The target is a type II toxin-antitoxin system PemK/MazF family toxin from Lacticaseibacillus sharpeae.

Target sequence: MTQTFPKQGEVLMIDAEPHAGKEFGGHDPQSGNIQRPFIVLSKSGYNKSTGMIIGMVTTTTDDPAMSELLYMRVPERGVAGKLHGRVVLWQLPNFDFKARHARVTGRVSTEILQVLLASFRDLFE

Starting binder sequence: MSKRDRELIALLERAIRRAKEGTVLAQDVQDVIAAYKKRGKNFSSPSGKRIKELFFELLDILF

In silico complex, binder last:
């Protein structure tokens, strides 16, 4: 969709390469699989006016050291589209959605969006 | 009030004004978030309380 912009609560598939350090990159960049799901938290007006999105990525990494303070399991209900694994709650990537070739693949429910927004705000309390 | 707190309040006030007008830049938001994180969470002083208040006002506009 060449003239649209991501809206708050949408799930995108987005290029996560290039990345640095502890950032979450593509699923398998060596094979050319550079994309990762991203949940948009910034409001649609911000996204439209700036060409940027702020939000949270997901990971399918299953590490016992992952705490619920830093990661939230993707619920089986309240997500339109396929989304699995955990939401990374402690990074807030700010991406140019056109440059990273974003495409909408789904949306989270209002309930899930409110949980993620609350978790995001708690980082700054 | 410290120089850092005075500068952060100014950044926040500008970002809030621009966000309300629909003219905020991505850099305005990035600068404020970075400065807020760098300051840390000691909000006991009057300027610290003001900074927290302004920051969450900005978040309500943008998120």
């Amino acid at each position: 969709m060449t003239q649209t912009f991501p809206k708050q609560g949408e799930v995108l598939m987005i290029d996560a390469e290039p990345h640095a350090g502890k950032e979450f990159g593509g699923h398998d960049p060596q094979s050319g699989n550079i994309q990762r799901p991203f949940i948009v938290l910034s409001k649609s007006g911000y996204n439209k006016s700036t060409g940027m999105i702020i939000g949270m990525v997901t990971t399918t990494t299953d590490d016992p050291a992952m705490s619920e303070l830093l990661y939230m399991r993707v619920p089986e209900r309240g997500v339109a589209g396929k989304l699995h694994g955990r939401v990374v709650l402690w990074q807030l990537p700010n991406f140019d959605f056109k440059a990273r070739h974003a495409r909408v693949t789904g949306r989270v429910s209002t309930e899930i969006l409110q949980v993620l927004l609350a978790s995001f705000r708690d980082l700054f309390e | 009030m410290s120089k850092r707190d005075r500068e952060l309040i100014a950044l926040l006030e500008r970002a809030i004004r621009r966000a309300k007008e629909g003219t905020v830049l991505a850099q305005d938001v990035q600068d404020v978030i970075a400065a807020y994180k760098k300051r840390g969470k000691n909000f006991s002083s009057p300027s610290g309380k003001r900074i927290k208040e302004l920051f969450f006002e900005l978040l309500d506009i943008l998120f």

All structures and effects below are computed rather than measured, with each outcome resting on how a structure prediction model scores the interface.

The first variant is Y36L, with the starting design as the baseline. Binder Tyr36, in helix 2, rests against target Phe124 and hydrogen bonds to its backbone. The variant is predicted to bind far worse and is dropped. The model cannot place it reliably, so there are no new contacts to read. Leucine is still hydrophobic, but it is shorter and not flat, and it probably cannot reproduce the fit of an aromatic ring against Phe124.

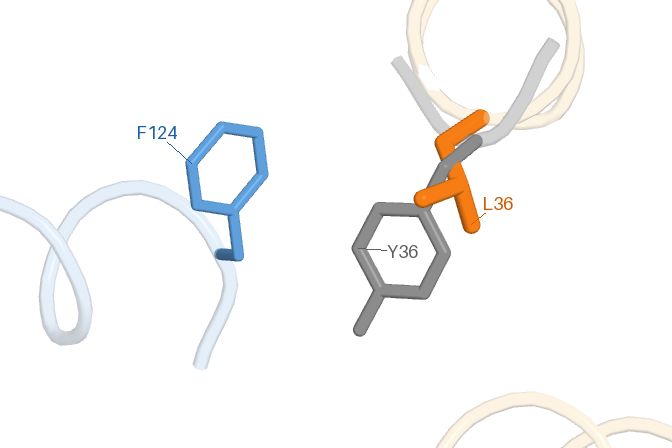
Y36L overlaid on the baseline pose near target Phe124, with the old side chain in gray, the new one in orange and target residues in blue. Only one of the repeated predictions is pictured each time, with dashes for its possible hydrogen bonds; the text follows the consensus of the predictions, so the two can differ.

I33R changes another helix 2 residue, binder Ile33, which also lies against target Phe124. This mutation is predicted to diminish binding sharply, and the binding mode becomes uncertain. A likely reason is that arginine brings a charged group into a nonpolar contact, where it would have to shed water with little in return. Ile33 stays.

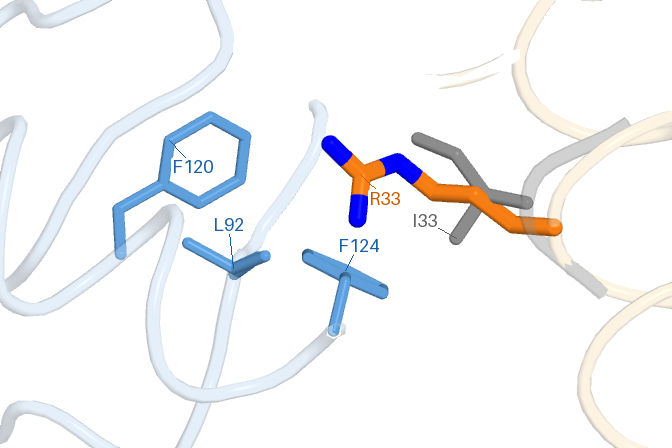
I33R superimposed on the baseline pose, with target Leu92, Phe120 and Phe124.

F43N/I61T/L62K alters three binder residues. Phe43, in a loop, only grazes target Phe124 and Glu125, and Ile61, in helix 3, just reaches target Lys43. Binder Leu62 leans on target Tyr46 and makes a backbone-to-backbone hydrogen bond with target Lys43. By the score the variant is far inferior, and it is set aside with no dependable pose. All three mutations trade a hydrophobic side chain for a polar or charged one. Losing the Leu62 packing is a plausible cause, but the effects cannot be separated.

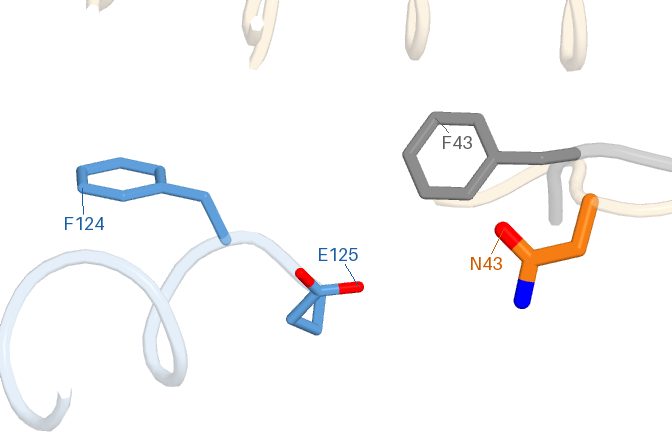
F43N shown on the baseline pose beside target Phe124 and Glu125.

In A26Y, the residue replaced is binder Ala26 in helix 2, whose methyl group meets target Thr50 and Met52. Predicted binding is much worse, so the alanine is retained. The model does not settle on an arrangement for the complex. If helix 2 sits as close to the target as the alanine contacts suggest, there may be no room for a tyrosine ring.

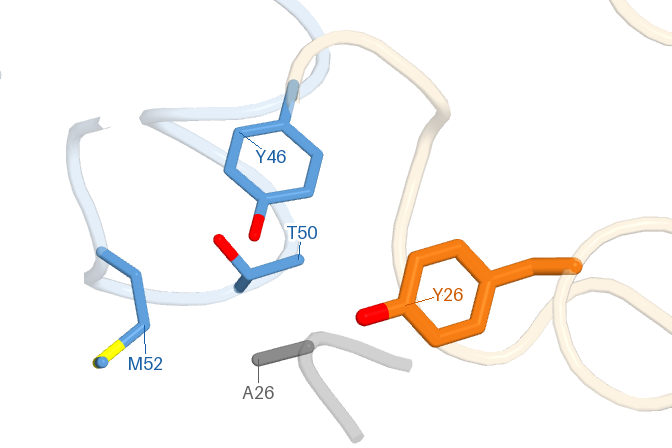
A26Y laid over the baseline pose, with target Tyr46, Thr50 and Met52.

V29I adds one methylene group to binder Val29, a helix 2 residue in contact with target Tyr46. The variant is far inferior to the baseline by the score and is not kept. No trustworthy pose emerges to explain so large an effect from so small a change. One possibility is that valine already fills the space beside Tyr46.

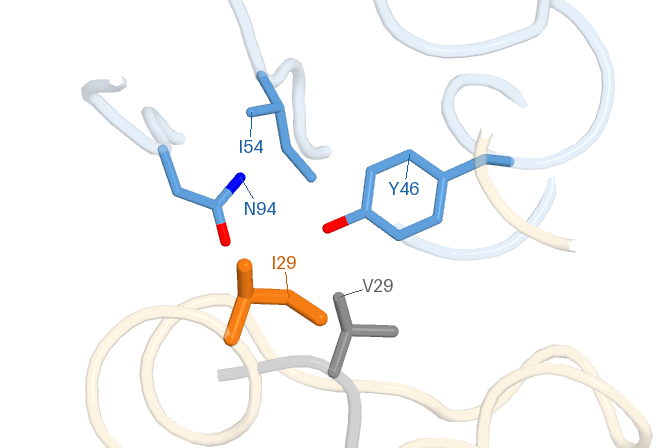
V29I with target Tyr46, Ile54 and Asn94.

F63Y puts a hydroxyl on the binder's C-terminal residue. The ring of Phe63 nestles among target Leu41, Ser42, Ile54 and Phe120, while its backbone hydrogen bonds to target Gln8. The mutation is predicted to diminish binding greatly, leaving the binder's placement unresolved. The pocket is mostly nonpolar, so the hydroxyl may be crowded there or buried without a partner. The baseline is unchanged.

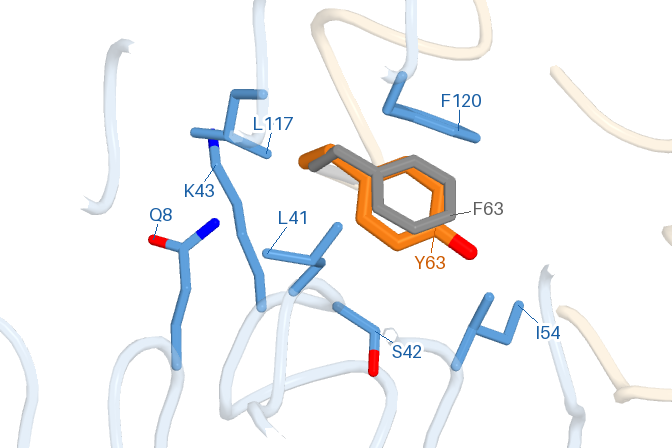
F63Y overlaid on the baseline pose among target Gln8, Leu41, Ser42, Lys43, Ile54, Leu117 and Phe120.

F55K replaces binder Phe55, which reaches from helix 3 to target Phe124. This variant is predicted to bind much worse and is discarded. Its pose is too uncertain to interpret. Phe55 is one of several binder side chains gathered around Phe124, and a flexible, charged lysine probably leaves a gap in that hydrophobic cluster.

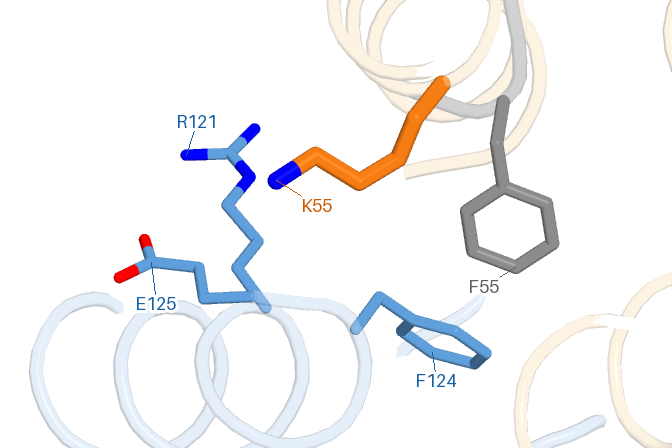
F55K with target Arg121, Phe124 and Glu125.

Y36F/F56H/F63L changes three of the binder's aromatic residues. Tyr36 has its ring contact and backbone hydrogen bond with target Phe124. Binder Phe56, in helix 3, lies across target Arg121, Phe124 and Glu125, and binder Phe63 occupies the pocket next to target Phe120. The variant is about level with the baseline by the score and is not adopted.

Binder Phe36 keeps the contact with target Phe124 but has no hydroxyl for the hydrogen bond. Binder His56 gives up the broad packing and hydrogen bonds to the backbone of target Arg121. Binder Leu63 loses the bond to target Gln8, but touches the same pocket residues plus target Leu117. Elsewhere, binder Ile33 gains a contact with target Leu92, and binder Phe43 with target Phe124. Gains may be offsetting losses, so no single mutation can be called neutral. Still, the result suggests that the ring matters more than the hydroxyl at position 36, and that the pocket can accept an aliphatic residue at 63.

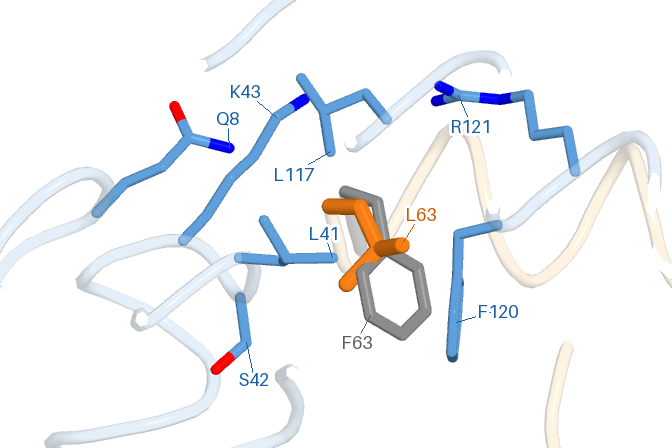
F63L among target Gln8, Leu41, Ser42, Lys43, Leu117, Phe120 and Arg121.

Y36R returns to binder Tyr36 and its two interactions with target Phe124. Binding is predicted to be far worse, with no credible pose, and the tyrosine remains. Arginine has the reach and could donate a hydrogen bond, but it is charged and has no aromatic ring. Together with the leucine and phenylalanine variants, this points to a preference for a six-membered aromatic ring here.

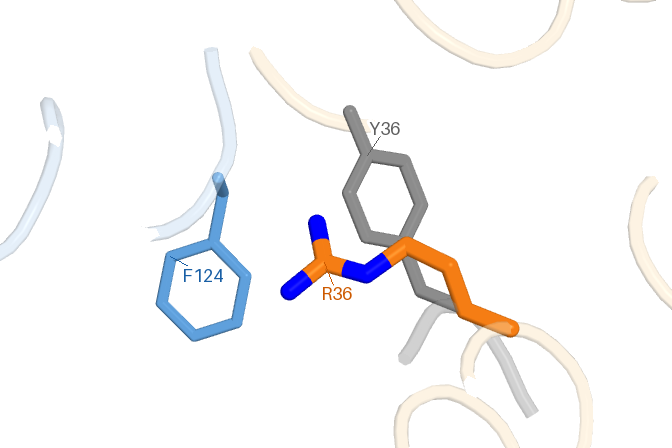
Y36R superimposed on the baseline pose next to target Phe124.

F56I acts on binder Phe56, the ring that spans target Arg121, Phe124 and Glu125. The score rates this variant far inferior, and it goes no further. The model offers no clear binding mode. Since histidine was accommodated here alongside two other mutations, hydrophobicity alone does not seem to be the requirement. A flat ring may suit this surface better than a β-branched side chain.

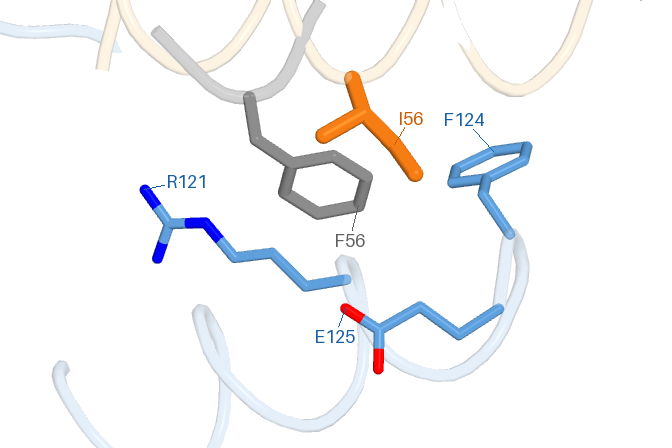
F56I with target Arg121, Phe124 and Glu125.

K41R swaps one positive residue for another in the loop after helix 2, where binder Lys41 hydrogen bonds to the backbone of target Leu123. The mutation is predicted to boost binding, and this variant becomes the baseline. Binder Arg41 keeps the Leu123 bond, adds one to the backbone of target Glu125 and makes contact with target Phe124. The likely advantage is the broad guanidinium group, which can reach several backbone oxygens at once at the end of the target's last helix.

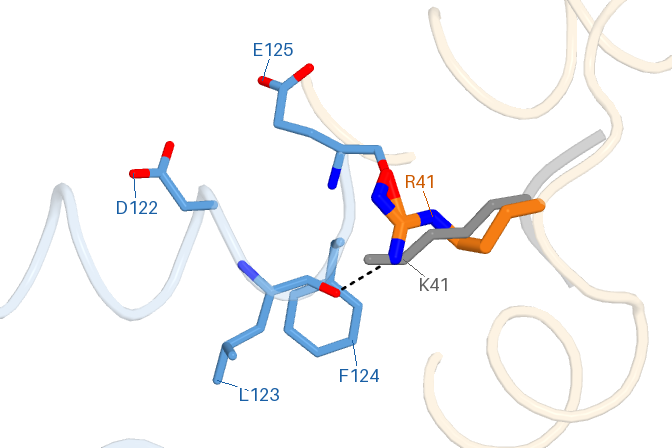
K41R with target Asp122, Leu123, Phe124 and Glu125.

G22M, made on the new baseline, adds a side chain to binder Gly22, a loop residue that only brushes target Ser49. The variant is predicted to bind far worse and is left behind. The model cannot position it with confidence, and that faint contact explains little. The loop may need a backbone shape that glycine adopts easily, or it may lack space for methionine.

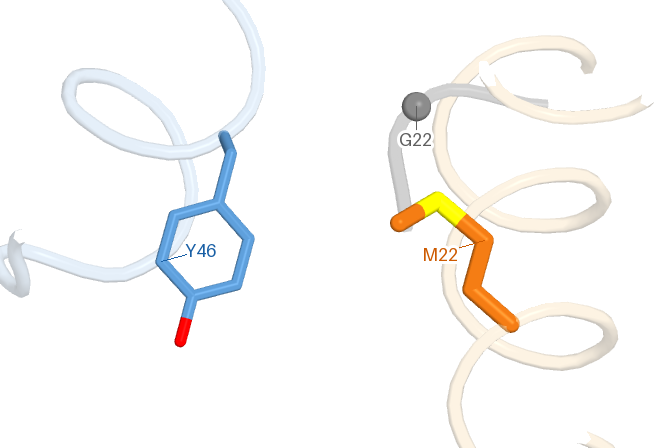
G22M laid over the baseline pose near target Tyr46.

Y36W/L59W/D60Q combines a change at binder Tyr36, the partner of target Phe124, with two in helix 3. Binder Leu59 sits against target Phe120. Binder Asp60 forms a salt bridge with target Arg121 and hydrogen bonds through its backbone to target Lys43. Together these mutations are predicted to diminish binding severely, and none is kept. No reliable complex is obtained. Two tryptophans could overfill the interface, and glutamine cannot form the salt bridge, but the variant does not show which matters.

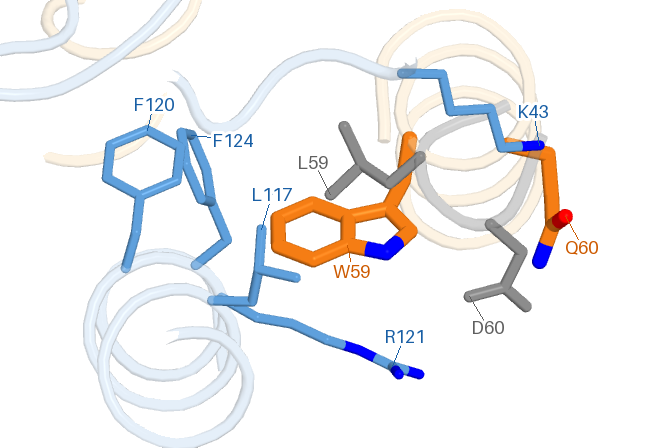
L59W and D60Q with target Lys43, Leu117, Phe120, Arg121 and Phe124.

A26S/Q30M/I33M runs along one face of helix 2. In the current baseline, binder Ala26 touches target Met52, binder Gln30 hydrogen bonds to target Asn94, and binder Ile33 contacts target Phe124. This variant is superior by the score and takes over as the baseline, with Arg41 carried along.

Binder Ser26 hydrogen bonds to target Tyr46 and Asn94 and lies against target Thr50. Binder Met30 meets Asn94 through packing, and binder Met33 contacts target Phe120, while binder Arg41 loses its contact with target Phe124. Serine seems to add polar bonds while staying small enough for a site that did not take tyrosine. Methionine at 33 stays nonpolar, unlike the earlier arginine, and may flex to reach Phe120. The credit belongs to the three together, since none is tested alone.

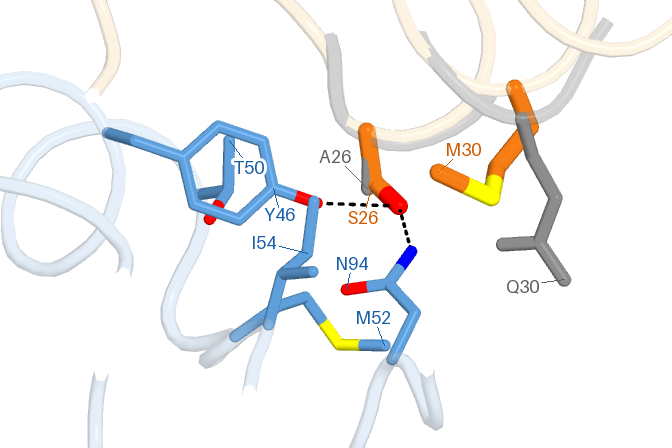
A26S and Q30M with target Tyr46, Thr50, Met52, Ile54 and Asn94.

L25T/Q27E/D28E sits around the start of helix 2. Binder Leu25 has only a glancing contact with target Thr50, and binder Gln27 and Asp28 have no consistent target partner. The variant is predicted to bind worse, so the baseline stands. Thr25 remains marginal, and neither glutamate engages the target. The backbone hydrogen bonds from binder Gly22 and Val24 to target Ser49 disappear. Binder Ser26 shifts from target Thr50 to Met52, and binder Arg41 regains target Phe124. The mutations may nudge the loop and helix, but the contacts do not establish a cause.

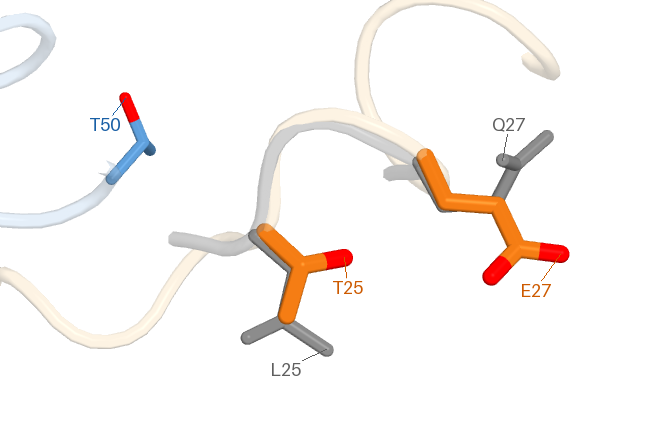
L25T and Q27E near target Thr50.

L11R changes binder Leu11 in helix 1, which has no lasting contact with the target. Predicted binding is essentially unchanged, and the mutation is not carried forward. Arg11 also makes no regular target contact, which probably accounts for the result. The bonds from binder Gly22 and Val24 to target Ser49 vanish here too, so their loss alone is unlikely to explain the decline in the previous variant.

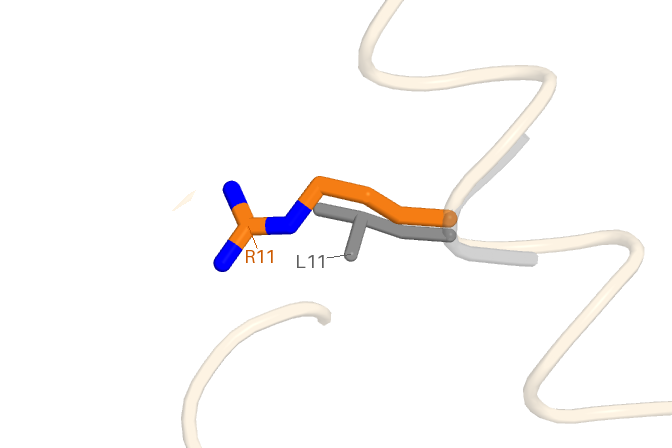
L11R, with no target residue near enough to be drawn.

The best design overall is A26S/Q30M/I33M/K41R. It is predicted to bind far better than the starting design, and its interface is modelled with confidence.

Final binder sequence: MSKRDRELIALLERAIRRAKEGTVLSQDVMDVMAAYKKRGRNFSSPSGKRIKELFFELLDILF

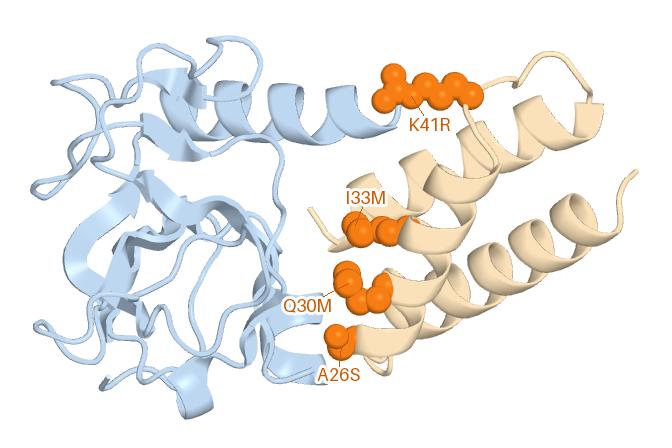
The whole final complex, with the target in pale blue, the binder in pale orange and the side chains that differ from the start as orange spheres.

The predictions favor a binder that wraps target Phe120 and Phe124 in nonpolar side chains. In the final design, binder Met33 and Leu59 meet Phe120, while Tyr36, Phe55, Phe56 and Lys37 surround Phe124. Six-membered aromatic rings are favored at binder positions 36 and 55, and a flat ring at 56. Position 63 calls for a hydrophobic residue without a hydroxyl, to fill the pocket lined by target Leu41, Ile54 and Phe120. Near target Tyr46, Thr50 and Asn94, the preferred arrangement is a small residue at binder position 26, valine at 29 and leucine at 62, with Ser26, Met30 and Met33 favored as a set.

Polar contacts border this core. Arginine is preferred to lysine at binder position 41, where it bonds to the backbone of target Glu125 in the final model. That model also keeps salt bridges from binder Lys52 to target Glu125 and from binder Asp60 to target Arg121, though neither is tested alone. The predictions argue against charged residues at binder positions 33, 36 and 55, against leucine at 36 or isoleucine at 56, and against added bulk at 22, 26 and 29.